A phenylalanine on a strand of the target, a Tir chaperone family protein from Chromobacterium, offered an aromatic surface to the heavy chain of an antibody Fv. All the structures and binding effects described here were predicted by computation, and none was measured.

The target: MPPAAARGRLLFPHPKRKTMPTPFQHAVAELCQSLSLTPPEQMDDSLFTLQVGEHAVHLSEQPARQLLMFCCLSPQQAQADASPLRQNLFSDDPLKPVIGQSAHSQDWVLWNRQPLAHCDAAALQRQLERISDCADLYCNAPEPATPSFAPQALRQQHARLHC

The starting antibody: VH: QVQLVQSGAEVKKPGASVKVSCKASGYTSIVPQYHWVRQAPGQGLEWMGYIRIFLGDIKYNEKFRGKATMTSDTSASTAYMELSSLRSDDTAVYYCARDDGERLYIDYWGQGTTVTVSS VL: DIVMTQSPSTLSASVGDRVTITCKASQDVSKWLAWYQQKPGKAPKLLISDATTLQSGVPSRFSGSGSGTEFTLTISSLQPDDFATYFCQQYDDYPYTFGQGTKLEIK

Predicted complex (target, then binder):
């Protein structure tokens, strides 16, 4: 018969923290857990990257209290008949990605945004799926979309949690 | 290929300010961090902080908060660092450098800008 | 702040020698350690990332080893072009910090 206190919580050393995790970092940790991803040993304070199929999807808090997700597509990856104008038409899906292009790059940027205050793991997964599905639509190379840490980013900006 | 070109050398009197620029050219994504690193004469390297030009986030080494102000101009693909209230011990070479935003180690360096503060 | 301590501060060696430079971190930085070479009047050049990964275009006589708190840069057969100052740098946690440098001089 376990004592009620032992059954209600596990006993382990209390880590001494230098800083508390931000709401953004907490949201990323919950997303990683829901995707069965082990957090990386090191994490950037402000940008996290997940590999979903062929696409690196970046997560950031931009502006404050908003969760931005974005994915960059090179001109060689984009389909010739893709239409940013059709994509950017209004929609009743608030997570429908928007296509932009930076003034200094020919890369297309697919992005969406939602308030952090409403982001549980399911909300984050929906946001990620909208980005990855849109990226797949604009690329010719279909692959299984299993989120993972980006291969060339072994440090993994997203995988290290500072709790 | 990525190049970082910094503004030219500056000579300033104590109490003045100086603004150093770093123009990025070549293929660039919107995730790279642009770091500022100083090197006093005959000394080692000190990391001052970074800015992401396109996302706008900034992190300062707290040692330089208040001394350095980082800004950017996205239309010019240029990062700036302003040093205020210059003292003689601010004399140094100031480097801009970047990582690719994913691997977080610095892999490209500008040529450096020498700032000399003398009475 | 994580303090990075290099040894030796100055190293005299001859062409053909095998040299080692060590770098100690004041706390565990995993493998998040880079090595740079700097020649007078020039910007640093990245040699090794992630403690052991040799960068493209860097001669194979350079190698890195270590993890956690203790790291080593080795030059297996010193060449005239290798006389420079070498820095380690951790990028495990902010602020990023550099070792004080090791000046490698011709004997």
């Amino acid at each position: 018969m376990p004592p009620a206190a032992a059954r209600g919580r596990l006993l382990f050393p209390h880590p001494k923290r230098k800083t508390m995790p931000t709401p953004f970092q907490h949201a990323v940790a919950e997303l990683c857990q829901s995707l069965s991803l082990t957090p990386p040993e090191q994490m950037d304070d402000s940008l996290f990257t997940l590999q979903v199929g062929e696409h690196a999807v970046h997560l950031s808090e931009q502006p404050a209290r908003q969760l931005l997700m974005f994915c960059c597509l090179s001109p060689q990856q984009a389909q010739a008949d893709a239409s940013p104008l059709r994509q950017n038409l209004f929609s009743d899906d608030p997570l429908k990605p928007v296509i932009g292009q930076s003034a200094h790059s020919q890369d297309w940027v697919l992005w969406n945004r939602q308030p952090l205050a409403h982001c549980d793991a399911a909300a984050l997964q929906r946001q990620l799926e909208r980005i990855s599905d849109c990226a797949d639509l604009y690329c010719n190379a279909p692959e299984p979309a299993t989120p993972s840490f980006a291969p060339q980013a072994l440090r993994q900006q997203h995988a290290r949690l500072h709790c | 290929q990525v190049q970082l070109v910094q503004s030219g050398a500056e000579v300033k009197k104590p109490g003045a300010s100086v603004k150093v620029s770093c123009k990025a050219s070549g293929y660039t994504s919107i995730v790279p961090q642009y770091h500022w690193v100083r090197q006093a004469p005959g000394q080692g390297l000190e990391w001052m902080g970074y800015i992401r030009i396109f996302l706008g986030d900034i992190k300062y080494n707290e040692k330089f908060r208040g001394k350095a102000t980082m800004t950017s101009d996205t239309s010019a693909s240029t990062a700036y660092m302003e040093l205020s209230s210059l003292r003689s011990d601010d004399t140094a070479v100031y480097y801009c450098a970047r990582d690719d935003g994913e691997r977080l180690y610095i892999d490209y360096w500008g040529q450096g800008t020498t700032v000399t503060v003398s009475s | 702040d994580i303090v990075m301590t290099q040894s030796p501060s100055t190293l005299s060696a001859s062409v053909g020698d095998r040299v080692t430079i060590t770098c100690k971190a004041s706390q565990d930085v995993s493998k998040w350690l880079a090595w740079y070479q700097q020649k007078p009047g020039k910007a640093p050049k990245l040699l090794i990332s992630d403690a052991t990964t040799l960068q493209s275009g860097v001669p194979s006589r350079f190698s890195g080893s270590g993890s956690g708190t203790e790291f080593t840069l080795t030059i297996s057969s010193l060449q005239p072009d290798d006389f420079a100052t070498y820095f380690c740098q951790q990028y495990d946690d902010y602020p990023y910090t550099f070792g004080q440098g090791t000046k490698l001089e011709i004997k």

HC and LC mark the antibody's heavy- and light-chain residues, numbered sequentially along each chain. At the start, HC Ile30, Val31 and Leu55 gathered around that phenylalanine, target Phe70. HC Arg52 and Lys59 formed salt bridges with Asp44 and Asp45 in a target loop, while the light chain hydrogen-bonded to target Gln42.

## HC F54N and K59F

For binding to the target, HC F54N with K59F was predicted to be harmful. HC Phe54 had rested against target His104, and HC Lys59 had paired with target Asp45. The mutant could not be placed reliably, so losing the ring, the charge or both may have been responsible.

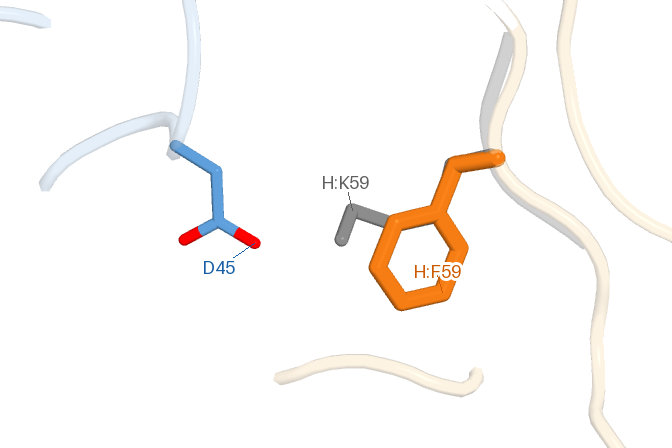
HC K59F overlaid on the earlier complex near target Asp45, with the old side chain gray, the new one orange and target residues blue. Dashes in these pictures mark polar contacts in a single prediction; only those that persist from model to model count as bonds in the text.

## HC V31L and R103K

The HC V31L and R103K mutant performed on par with the current lead in the predictions, and was set aside. HC Leu31 kept target His58 and Phe70 but lost Leu47, which HC Leu55 picked up as the antibody shifted. HC Lys103 only grazed target Pro151.

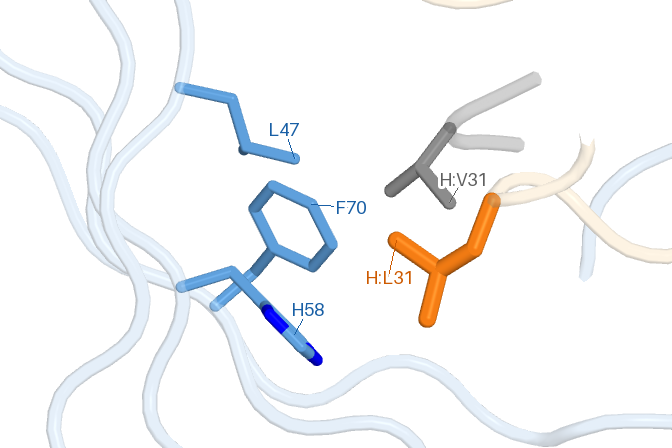
HC V31L with target Leu47, His58 and Phe70.

## HC E102V

Swapped into the current lead, HC E102V impaired predicted binding. The glutamate had only brushed the target, including Thr49 and His58, yet the mutant had no dependable binding position. Such faint contacts do not explain the loss.

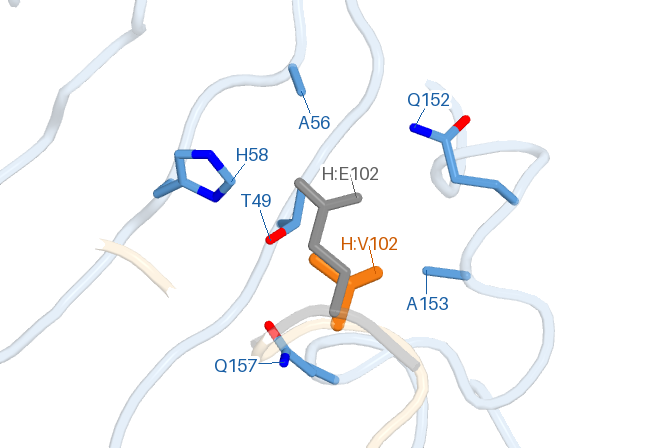
HC E102V overlaid on the earlier complex, with target Thr49, His58, Ala153 and Gln157.

## HC D57E and LC S30Y

HC D57E with LC S30Y was predicted to leave the antibody better able to bind, and became the current lead. The longer HC Glu57 kept the hydrogen bond to target Ser46. LC Ser30 had scarcely reached target Glu41, whereas the tyrosine lay against target His14. That added aromatic surface may have helped, but the changes came together and the antibody also moved.

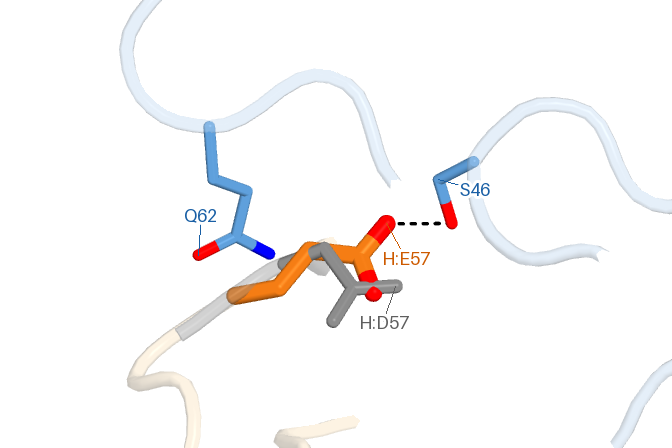
HC D57E with target Ser46 and Gln62.

## HC R103K

Incorporating HC R103K alone did not alter computed affinity, and the arginine stayed. Neither side chain held a lasting contact with the target, and the positive charge was conserved.

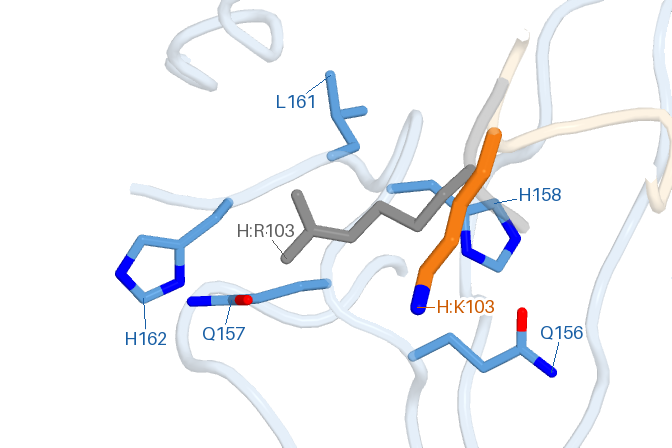
HC R103K with target Gln157, His158, Leu161 and His162.

## HC E102Y and L104N

For modelled binding, HC E102Y with L104N was harmful. HC Glu102 had no stable partner in the current lead, while HC Leu104 leaned on target Gln42 and Asp44. A polar asparagine may have supplied that packing poorly, but no trustworthy complex emerged to show it.

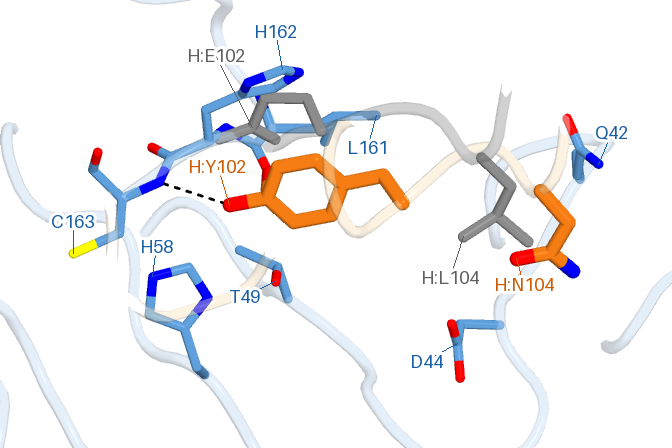
HC E102Y and L104N with target Gln42, Asp44, Thr49 and His58.

## HC V31T and G56E

The HC V31T and G56E mutant was predicted to perform about as well as the current lead, and was not kept. Threonine, shaped like valine but more polar, retained target Leu47 and His58 while giving up Phe70. HC position 56 made no persistent contact either way.

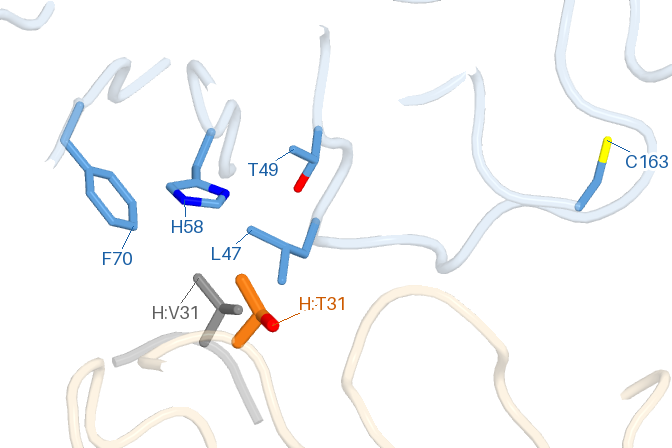
HC V31T with target Leu47, Thr49, His58 and Phe70.

## HC L55F

Placed in the current lead, HC L55F weakened predicted binding. The leucine had nestled against target Phe70, and the mutant found no convincing placement. Perhaps a larger, rigid ring fitted that space less well.

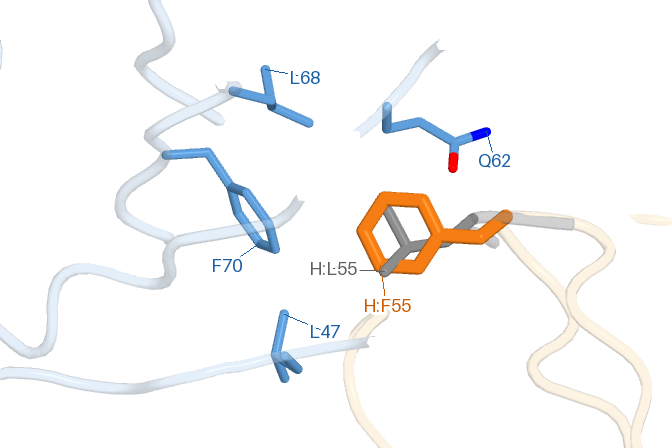
HC L55F with target Leu47, Gln62, Leu68 and Phe70.

## HC V31T and D99N

HC V31T with D99N was expected to leave the antibody better able to bind, and both were carried forward. Of the valine's target partners, HC Thr31 kept only Leu47, and HC position 99 had no steady contact before or after. The antibody shifted, bringing HC Ile30 against target His58 and LC Tyr91 against target Gln42. Removing the charge might have helped indirectly, but D99N was never tried alone.

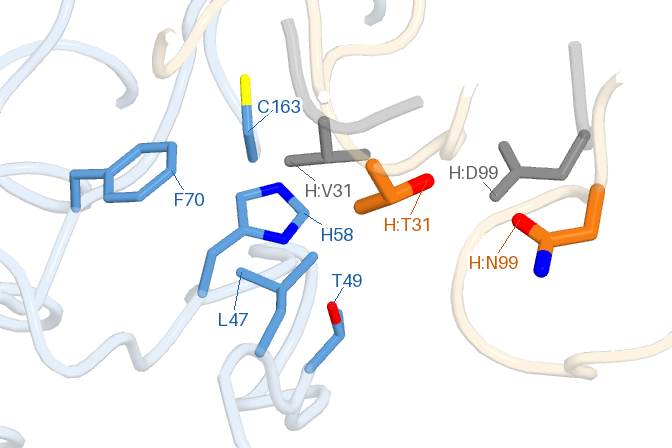
HC V31T and D99N with target Leu47, Thr49, His58 and Phe70.

## HC L55V and LC V29T

Incorporating HC L55V and LC V29T reduced predicted affinity. HC Val55 still met target Phe70 and added a backbone hydrogen bond to target Gln62, while LC position 29 remained without a regular partner. The shorter side chain may have filled the space less well, though the contacts leave the cause open.

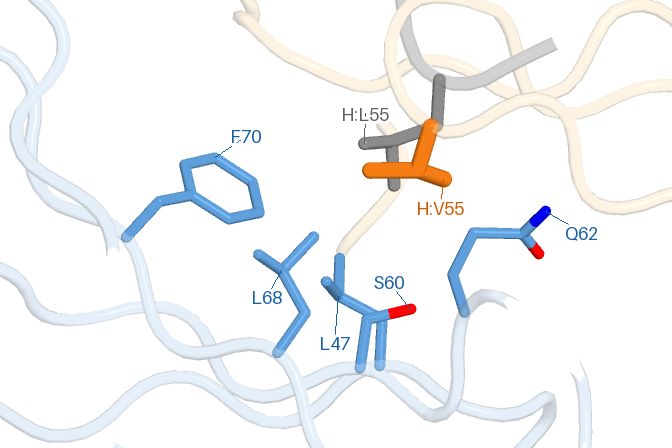
HC L55V with target Gln62, Leu68 and Phe70.

## HC L55P and LC D28N

For binding, HC L55P with LC D28N was computed to be harmful. HC Pro55 touched target Gln62 and Leu68 as well as Phe70. However, LC position 28 lost its glancing contacts, HC Ile30 left target Phe70, and LC Tyr30 left target His14 and Glu41. Proline's constrained backbone or the lost negative charge could have prompted this rearrangement.

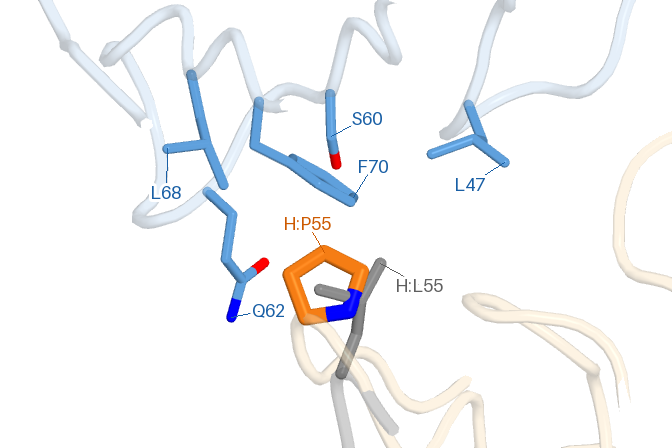
HC L55P with target Gln62, Leu68 and Phe70.

## HC I30R and LC D92S

The HC I30R and LC D92S mutant performed worse than the current lead in the predictions. HC Arg30 reached target Cys72 and formed a salt bridge with target Asp107, but surrendered isoleucine's packing against target His58 and Phe70. LC position 92 lost a faint touch on target Gln42. The new charge pair may not have repaid the lost packing.

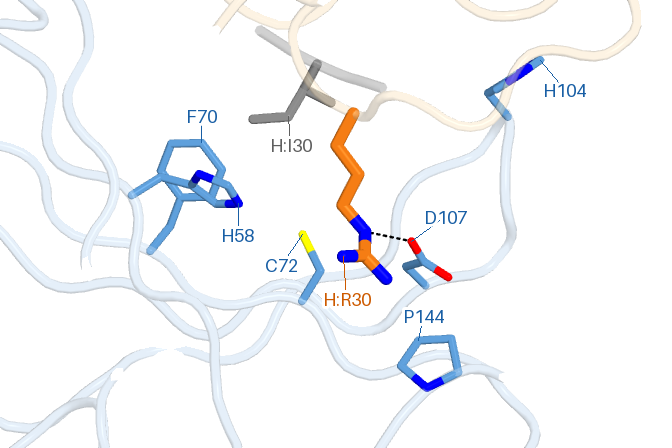
HC I30R with target His58, Phe70, Cys72 and Asp107.

## HC I30Y

Swapped into the current lead, HC I30Y boosted predicted binding and was kept. Isoleucine had lain against target His58 and Phe70. Tyrosine covered target Phe70 and Cys72 and hydrogen-bonded to target Ser105 and Asp107. This change came alone and so earned the credit, probably because its ring suited the hydrophobic patch while its hydroxyl reached the polar rim.

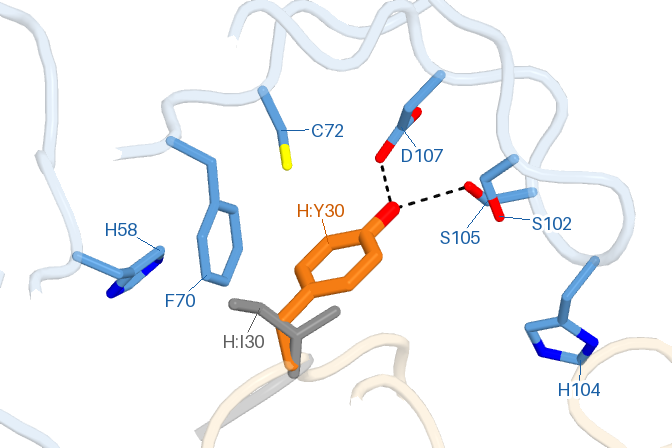
HC I30Y with target Phe70, Cys72, Ser105 and Asp107.

## HC G101E and LC V29A

HC G101E with LC V29A was predicted to leave the antibody just as able to bind, and was not adopted. HC Gly101 had merely skimmed target Asp44 and Leu47, and neither new residue engaged the target consistently. The antibody shifted and shed some hydrogen bonds, including that from HC Glu102 to target Thr49, without evident cost.

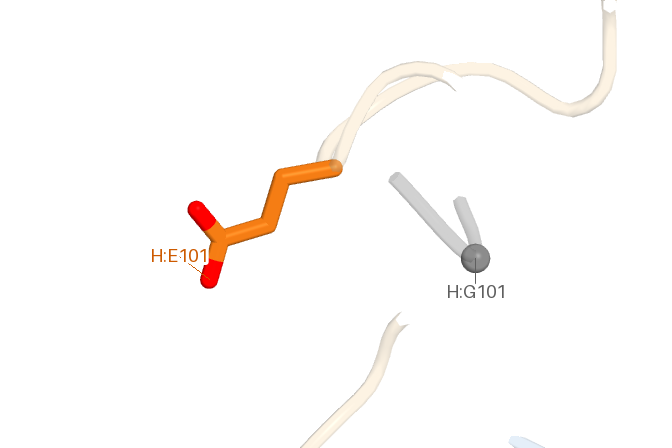
HC G101E, with the earlier antibody overlaid on the new binding position.

## HC Y30D and L104F

Incorporating HC Y30D and L104F sharply reduced predicted affinity. HC Asp30 gained contacts with target His58 and salt bridges to target Arg155 and Arg160. But it lost target Phe70 and the tyrosine's hydrogen bonds, and put a negative charge beside target Asp107. HC Phe104 kept the leucine's partners and added target Met43. Lost packing and repulsion at HC position 30 were plausible causes, although neither change was isolated.

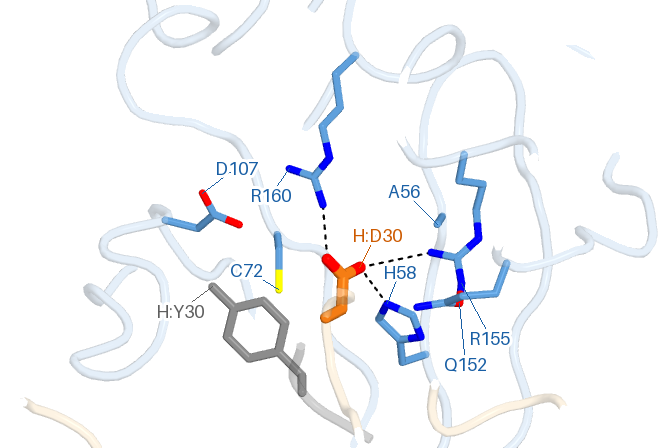
HC Y30D with target His58, Cys72, Asp107, Arg155 and Arg160.

## HC S29D

For predicted binding, HC S29D was inconsequential, and the serine stayed. Neither residue settled against the target, which may be why an acid was tolerated there.

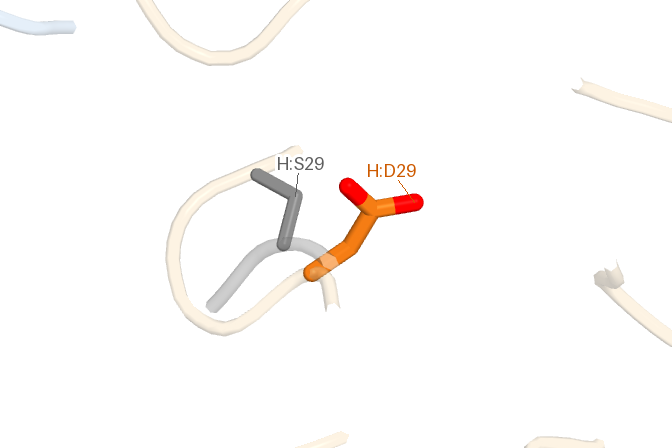
Close-up of HC S29D.

## What the predictions favored

The best design was the HC I30Y mutant, which also carried HC V31T, D57E and D99N and LC S30Y. It was predicted to bind far better than the start, with moderate confidence in the modelled interface.

Its sequence: VH: QVQLVQSGAEVKKPGASVKVSCKASGYTSYTPQYHWVRQAPGQGLEWMGYIRIFLGEIKYNEKFRGKATMTSDTSASTAYMELSSLRSDDTAVYYCARNDGERLYIDYWGQGTTVTVSS VL: DIVMTQSPSTLSASVGDRVTITCKASQDVYKWLAWYQQKPGKAPKLLISDATTLQSGVPSRFSGSGSGTEFTLTISSLQPDDFATYFCQQYDDYPYTFGQGTKLEIK

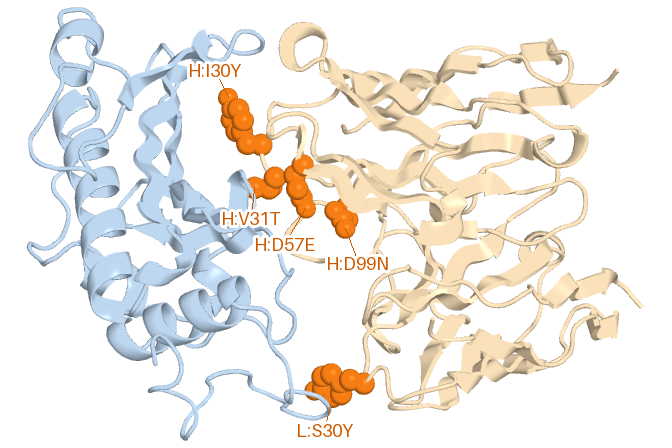
The final complex, with the target pale blue, the antibody pale orange and side chains that differ from the start as orange spheres.

On the target's strands, the predictions favored hydrophobic cover for Phe70, supplied by HC Tyr30, Phe54 and Leu55, with a compact HC Thr31 against target Leu47 and His58. The clearest preference was at HC position 30, for an aromatic ring with a polar tip reaching target Ser105 and Asp107.

Along the target's acidic loop, the favored design offered positive charges and hydrogen bonds. HC Arg52, HC Lys59 and LC Lys31 paired with target Asp44, Asp45 and Glu41, respectively, and HC Tyr50 and Glu57 bonded to target Ser46. HC Leu104 and LC Trp32 packed around target Gln42, while LC Tyr30 spanned target His14 and Glu41.

The predictions argued against replacing HC Leu55 or Glu102, though the glutamate's role stayed unclear. On the evidence of paired changes only, they also discouraged a charge at HC position 30 and the loss of HC Phe54, Lys59 or Leu104. They favored adding polar contacts while keeping target Phe70 covered, rather than trading that packing for a salt bridge.